# Fitting a two-helix minibinder to a phasin domain

The target, a phasin domain-containing protein from Salibaculum: MTKKDKTADDPMGQVSEMMAQWQKMGLGAMNNMGAGWMEAMSDMGSEWLHFVSERVAKDVDFQHKLLHAKSPQDIQKIQSEFFQAAVDDYANETGKMVQLSRKVFEPDKDDG

The 71-residue starting binder: DALREVKRELRREVQRLIRAQLRIVRDVARALPRAPSPAGPVAVPFRANAEAFQLEISLRQSIQRILRRLQ

Predicted complex (target, then binder):
């Protein structure tokens, strides 16, 4: 049995712990800043941290698929699908972050 | 053999990506509480997202270079 770095074995757990620490720091800062600022910071931070946790899981899955690849053709297909999904994921995440940023710059909507 | 060595190199490159992503997460976690302006909470995650995407692009380029060795 080989002892390994916790980072290599549990990237998802590491990201989750960082999210919890981030929320604690944000709560500590609320008393010094307005509620709208803290809401925007929490929304954007939480969204991106959730997104990156999903990306890390997909990166780990990619490693797993590469380990089991049996031919160069397998590797080509695995990497092509992985990067197409990555492009799509980052494009979608950028759109979500644009929507969330409107809370900071346009807090009042036409109807609410 | 050549396939096994390529797989080992690819795995190493993916591990580098994961470590770099976690470093960006730490940097964001440090930066957001210290951004006193309203634009800071928006700009920090946007920059982090772009940086993380650039890591994916760089990984793809590295993988393509490595795979050319299997021609």
């Amino acid at each position: 049995m080989t002892k390994k770095d916790k980072t290599a074995d549990d990237p998802m757990g590491q990201v989750s712990e960082m999210m919890a620490q981030w929320q604690k720091m944000g709560l500590g800062a609320m008393n010094n800043m307005g509620a709208g600022w803290m809401e925007a910071m929490s929304d954007m931070g939480s969204e991106w941290l959730h997104f990156v946790s999903e990306r890390v899981a997909k990166d780990v899955d990619f490693q797993h698929k590469l380990l089991h690849a049996k031919s160069p053709q397998d590797i080509q297909k695995i990497q092509s699908e992985f990067f197409q999904a990555a492009v799509d994921d980052y494009a979608n995440e950028t759109g979500k972050m644009v929507q969330l940023s409107r809370k900071v710059f346009e807090p009042d909507k036409d109807d609410g | 053999d050549a396939l096994r060595e390529v797989k080992r190199e690819l795995r190493r490159e993916v591990q580098r990506l994961i470590r770099a992503q976690l470093r960006i997460v730490r940097d964001v976690a440090r930066a957001l509480p210290r951004a006193p302006s309203p634009a800071g909470p928006v700009a920090v995650p946007f920059r982090a997202n772009a940086e993380a995407f650039q890591l994916e692009i760089s990984l793809r380029q590295s993988i393509q270079r490595i795979l050319r060795r299997l021609q």

The site is largely helical and hydrophobic. Binder helix 1 runs from target P72 past Q63 and D59 to W48 and M41. Helix 2 returns along target M44, M97, Y90 and F83.

All structures and effects here come from computation, not from experiment. Each candidate is made from the baseline, the best design so far, and compared with it. Its substitutions carry forward only if it becomes the new baseline.

## Helix 1 and the contacts around target W48

Candidate 1 combines Q21→E, P33→D, A35→F and P36→E. Binder Q21 rests on target V56 and hydrogen-bonds to D59; the other three hardly engage. Should we prioritize it?

Prediction: No particular reason to; binding is about unchanged, and the baseline stays. Binder E21 puts a negative charge beside target D59, while F35 only grazes target M41. The apparent repulsion may be mild or offset.

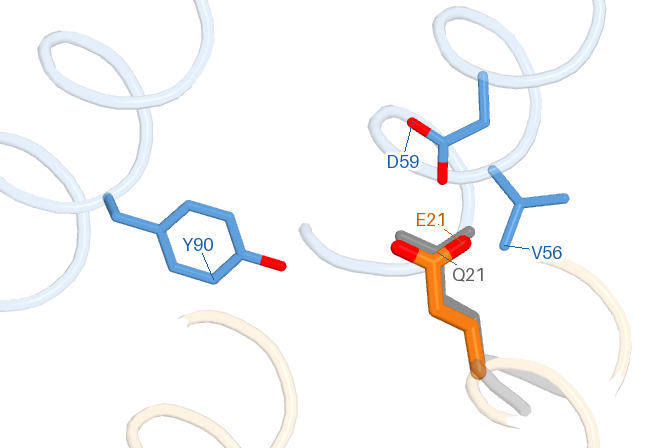
Q21→E near target V56 and D59, with the old binder laid onto the new pose: old side chain gray, new orange, target residues blue. Only one of the repeated predictions is pictured each time, with dashes for its possible hydrogen bonds; some don't hold up in repeat predictions, and the text doesn't count them.

Candidate 2 carries L3→K, L22→E, P36→Q and R60→A. Binder L3 lies on target S71 and P72, L22 grazes target Q14 and M18, P36 is free, and R60 meets target F83. What is the expected outcome?

Prediction: Probably much weaker binding. No reliable pose emerges, so contacts cannot explain the loss.

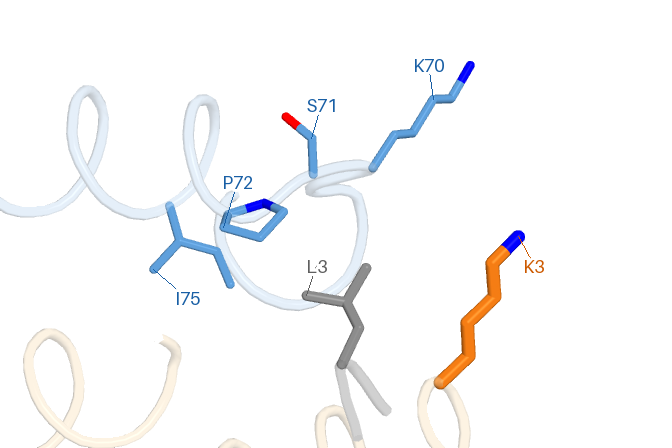
L3→K near target S71 and P72, with the variant laid onto the earlier pose.

Candidate 3 introduces A29→P, P33→R and N49→L. Binder A29 brushes target M25, and P33 is free. Binder N49, in helix 2, hydrogen-bonds to target W48 and T94. What happens to modelled affinity?

Prediction: It falls. Binder L49 nestles among target W48, F51 and Y90 but makes neither hydrogen bond. That may be the cost, though proline at 29 could also strain helix 1.

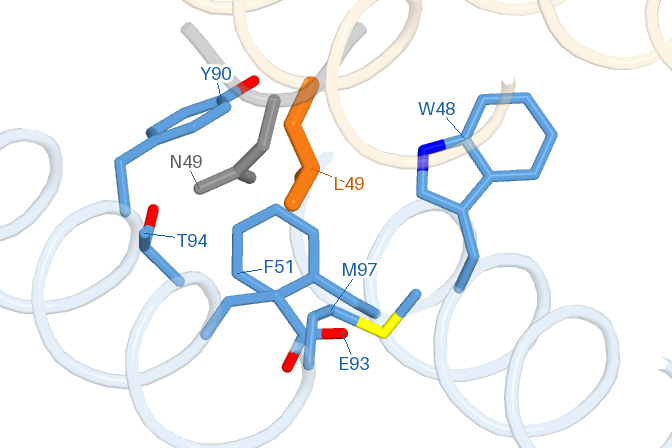
N49→L among target W48, F51, Y90 and T94.

Candidate 4 makes L10→F, R11→T and P33→L in helix 1. Binder L10 sits against target L66 and I75, R11 has a backbone hydrogen bond to target Q63, and P33 has no partner. Do we lose predicted affinity?

Prediction: Yes, a great deal. Binder F10 keeps the same neighbors, T11 touches target Q63 without the bond, and L33 skims target M25. The missing bond or the bulkier ring could be responsible.

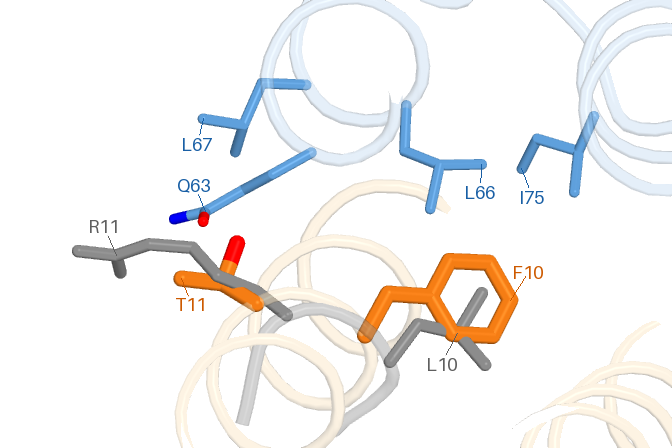
L10→F and R11→T beside target Q63, L66 and I75.

Candidate 5 brings K7→D, N49→H and F53→R. Binder K7 hydrogen-bonds to the target backbone at L67 and A69, N49 bonds to target W48 and T94, and F53 covers target V87 and Y90. Upgrade or downgrade?

Prediction: A large downgrade, with no dependable pose. Plausibly, aspartate cannot replace lysine as a hydrogen-bond donor, and arginine suits the hydrophobic patch poorly.

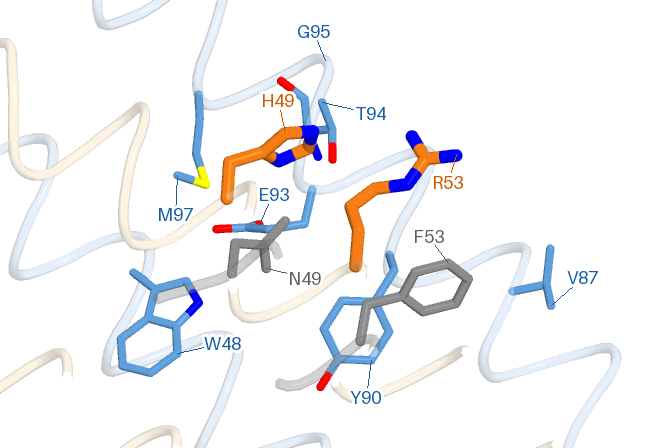
N49→H and F53→R near target W48, V87 and Y90, with the variant laid onto the earlier pose.

Candidate 6 combines L32→E, N49→M and L67→I. Binder L32 touches target M41, N49 bonds to target W48 and T94, and L67 meets target I75. Would this be expected to mature affinity?

Prediction: No, it erodes affinity sharply. Binder I67 keeps its contact, but E32 loses hold and M49 packs without hydrogen bonds. As with leucine at 49, hydrophobic contact may be a poor replacement for them.

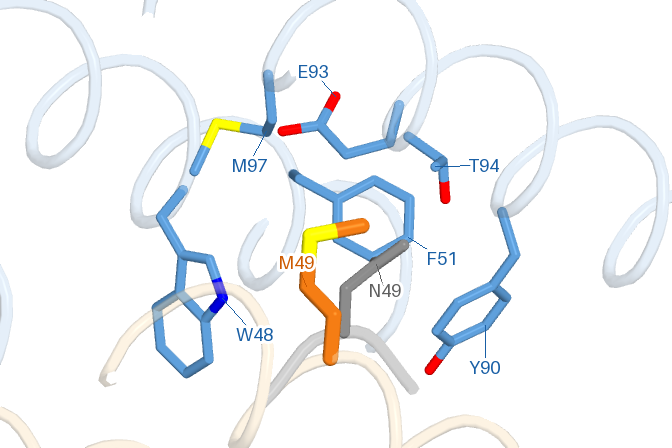
N49→M among target W48, E93, T94 and M97.

Candidate 7 carries L3→Q, K7→S, R11→I and L22→F. The first three original residues hold the target stretch from Q63 to P72, while binder L22 grazes target Q14 and M18. Does it deserve priority?

Prediction: No; binding drops steeply. The pose shifts, binder Q3 and S7 disengage, and I11 leaves target Q63, although F22 finds target V15. The start of helix 1 probably helps keep the binder in register.

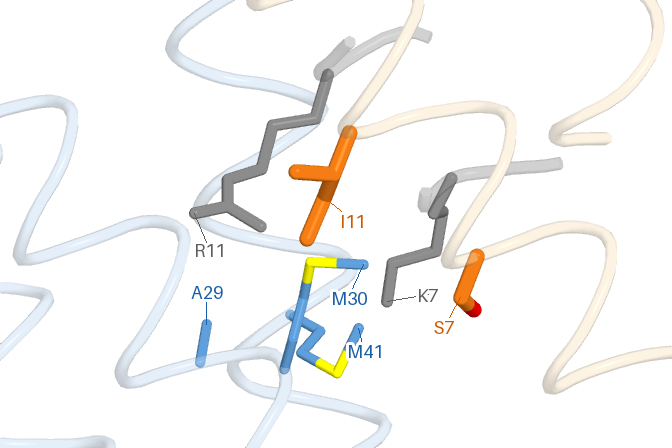
R11→I and K7→S with target A29, M30 and M41, the old binder laid onto the new pose.

## The patches around target M44, D59 and Y90

Candidate 8 makes V14→H, Q21→V, P45→I and N49→W. Binder V14 and Q21 both contact target D59, P45 rests on target M44, and N49 bonds to target W48 and T94. What should we expect?

Prediction: Probably greatly diminished binding. Binder H14 gains a hydrogen bond to target D59 as V21 loses one, and I45 reaches target W48. Binder W49 packs broadly but forms neither of asparagine's bonds, a loss that may outweigh the added contact.

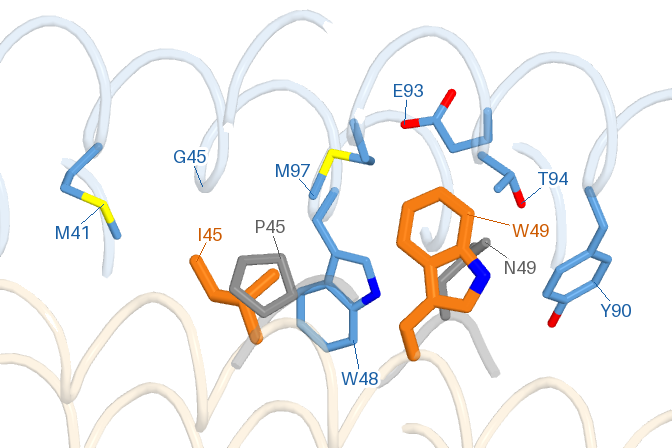
N49→W and P45→I around target M41, W48 and Y90.

Candidate 9 introduces Q15→N, Q21→E, P38→R and P45→Y. Binder Q15 grazes target Q63, Q21 bonds to target D59, P38 skims target W37 and V104, and P45 touches target M44. How does modelled affinity respond?

Prediction: It rises, and all four substitutions enter the baseline. Binder Y45 spreads across target M41, M44, G45 and W48, and N15 hydrogen-bonds to target Q63. Binder R38 only brushes target W37, while E21 again faces a like charge.

Tyrosine plausibly fills the space over the target's glycine, which has no side chain, though no substitution is tested alone.

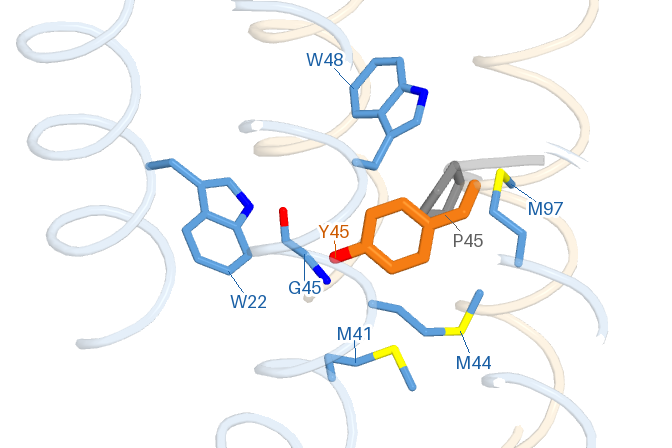
P45→Y against target M41, M44, G45 and W48.

Candidate 10 brings V42→F, N49→S and F53→V to helix 2. Binder V42 touches target S101 and V104, N49 lies against target W48, Y90 and M97, and F53 covers target V87 and Y90. Is predicted affinity lost?

Prediction: Yes, it falls. Binder F42 trades target V104 for M44. Binder S49 keeps the hydrogen bond to target W48 but loses the packing, and V53 no longer reaches target V87. The smaller side chains probably leave this surface underfilled.

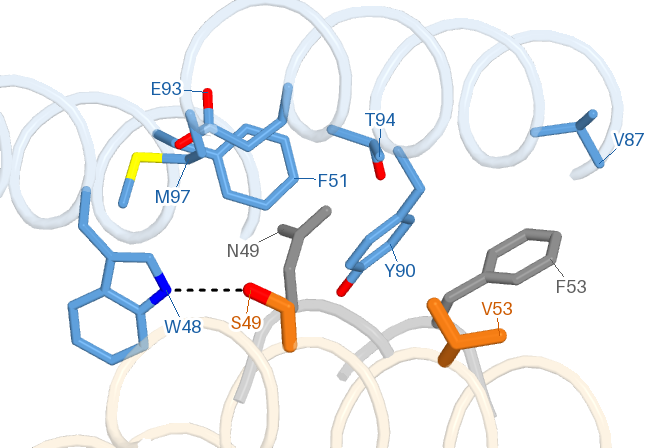
N49→S and F53→V near target W48, V87 and Y90.

Candidate 11 combines L17→R, R26→Q, R38→K and A52→I. The original residues touch target D59, M18, W37 (lightly) and Y90, respectively. Is this an upgrade or a downgrade?

Prediction: A downgrade. Binder Q26 keeps its partner, K38 gains a backbone hydrogen bond to target W37, and I52 moves to target F51. Binder R17 forms a salt bridge with target D59 but also approaches target R55, whose positive charge may cancel the benefit.

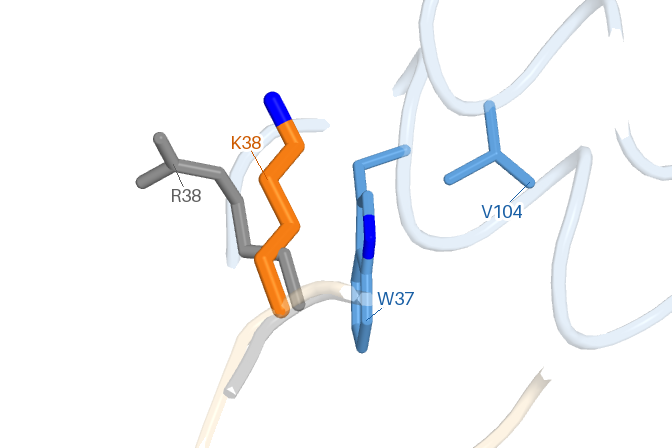
R38→K beside target W37 and V104.

Candidate 12 carries E21→D, L22→M, L32→Q and F53→A. Binder E21 sits near target D59, L22 on target Q14 and M18, L32 on target W22, and F53 on target V87 and Y90. Is this likely to mature affinity in the model?

Prediction: No, it erodes affinity badly. Binder D21 retains the like-charge pairing, M22 and Q32 make only glancing contacts, and A53 loses target V87. Reduced hydrophobic burial on both helices is the likely cause.

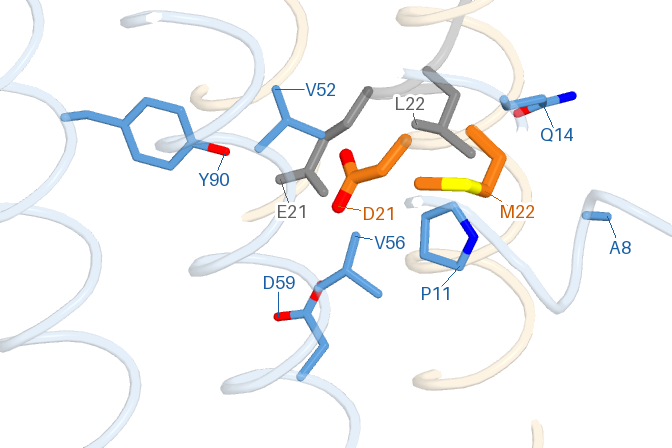
L22→M and E21→D near target Q14, V52, V56 and D59.

## The helix ends and the target's methionines

Candidate 13 makes L3→Y, I18→V, Y45→K and R60→Q. Binder L3, I18 and R60 touch target S71, D59 and F83, respectively, while Y45 spans target M41 to W48. Should it be a priority?

Prediction: No; binding falls sharply. Binder Y3, K45 and Q60 all gain hydrogen bonds, yet K45 gives up target G45 and W48, and V18 scarcely reaches the target. The new bonds apparently cannot repay the lost packing.

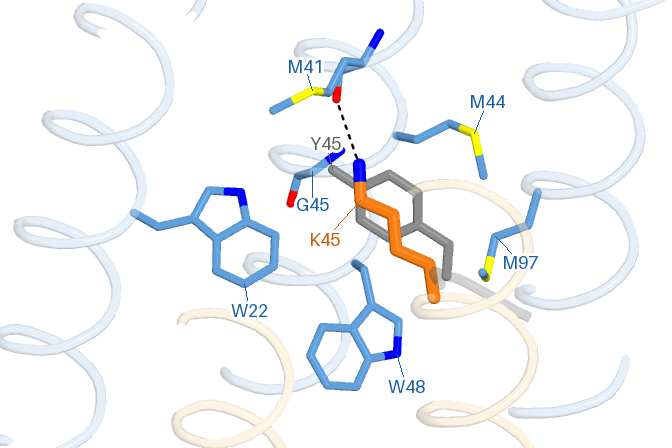
Y45→K among target M41, M44, W48 and M97.

Candidate 14 introduces L3→S, A39→V and F46→V. Binder L3 meets target S71, A39 meets target F105, and F46 lies on target M97 and V98. What outcome is expected?

Prediction: Probably unchanged binding, so the baseline stays. Binder S3 disengages, V39 keeps its partner, and V46 just brushes target M97. Positions 3 and 46 may be tolerant, or new contacts elsewhere, including a hydrogen bond from binder Q64 to target Q79, may compensate.

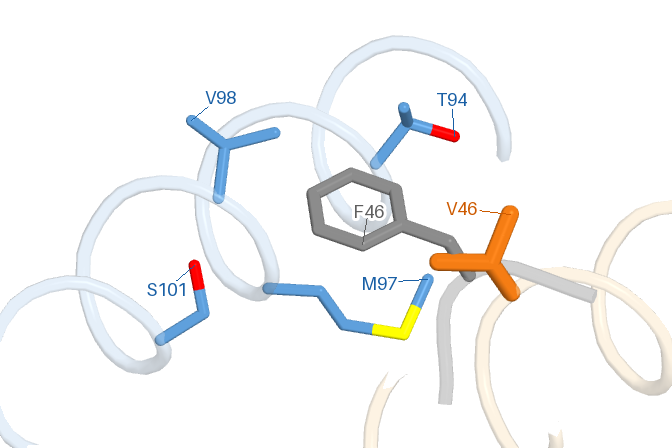
F46→V beside target M97, V98 and S101.

## Target W22 and the R55–D59 pair

Candidate 15 brings L17→R, A29→L, L32→I and A48→M. Binder L17 rests on target D59, binder A29 and L32 on target W22, and A48 on target W48. What happens to computed affinity?

Prediction: It falls a long way. Binder L29 and I32 add contacts with target M18 and M30, respectively, but M48 loses target W48, and R17 approaches target R55 without a compensating salt bridge. Repulsion and a poor fit at 48 are both plausible causes.

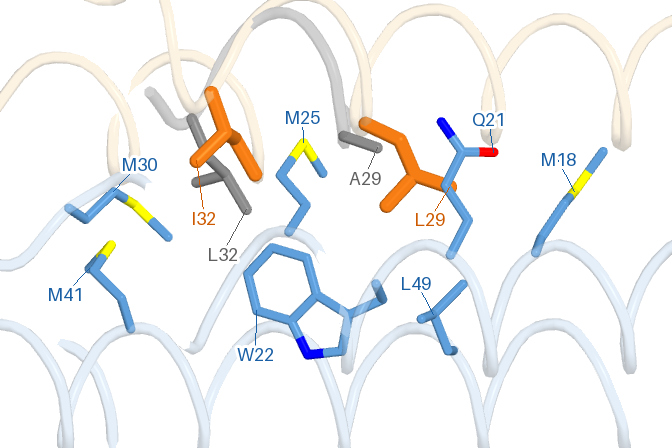
A29→L and L32→I around target M18, W22 and M30.

Candidate 16 combines L17→F, P41→K and E56→N. Binder L17 touches target D59, and P41 touches target W37 and M41. Binder E56 packs against target F82, A86 and Y90 and forms a salt bridge with target R55, but lies close to D59. Do we give up predicted affinity?

Prediction: No, we gain it, and all three substitutions join the baseline. Binder F17 stays on target D59, K41 keeps target M41, and N56 touches its neighbors only lightly. Binder R38 and V42 pick up target F105. Removing a negative charge near target D59 may be worth more than the salt bridge, though the three effects cannot be separated.

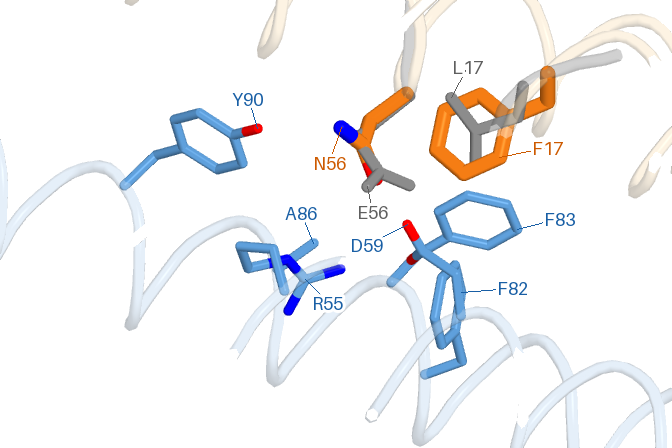
E56→N and L17→F near target R55, D59, F82 and Y90.

## The whole interface

Candidate 16 is the best design overall, predicted to bind far better than the start. It carries Q15→N, L17→F, Q21→E, P38→R, P41→K, P45→Y and E56→N.

Its sequence: DALREVKRELRREVNRFIRAELRIVRDVARALPRAPSRAGKVAVYFRANAEAFQLNISLRQSIQRILRRLQ

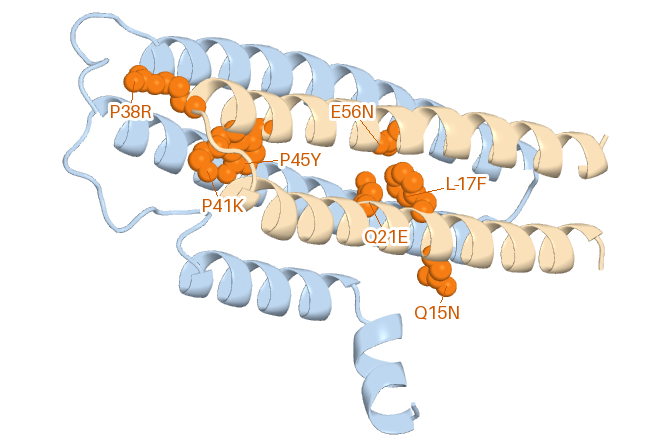
The final complex, with the target pale blue, the binder pale orange and side chains that differ from the start as orange spheres.

Because substitutions come in groups, preferences at single positions are inferences. On binder helix 1, the predictions favor K7, R11 and N15 hydrogen-bonding to the target stretch from Q63 to A69, with hydrophobic side chains at 10, 14, 17, 18, 22 and 32.

On helix 2, they favor an aromatic ring at 45 over target G45 and W48, a small residue at 48, and phenylalanine at 53 against target V87 and Y90. Asparagine at 49 supplies both packing and a hydrogen bond to target W48, and every candidate that replaces it fares worse.

Near the target's opposite charges, R55 and D59, the predictions favor neutral residues at binder positions 17 and 56, although glutamate is tolerated at 21. They argue against arginine at 17, smaller or charged residues at 53, and trading hydrophobic coverage for extra hydrogen bonds.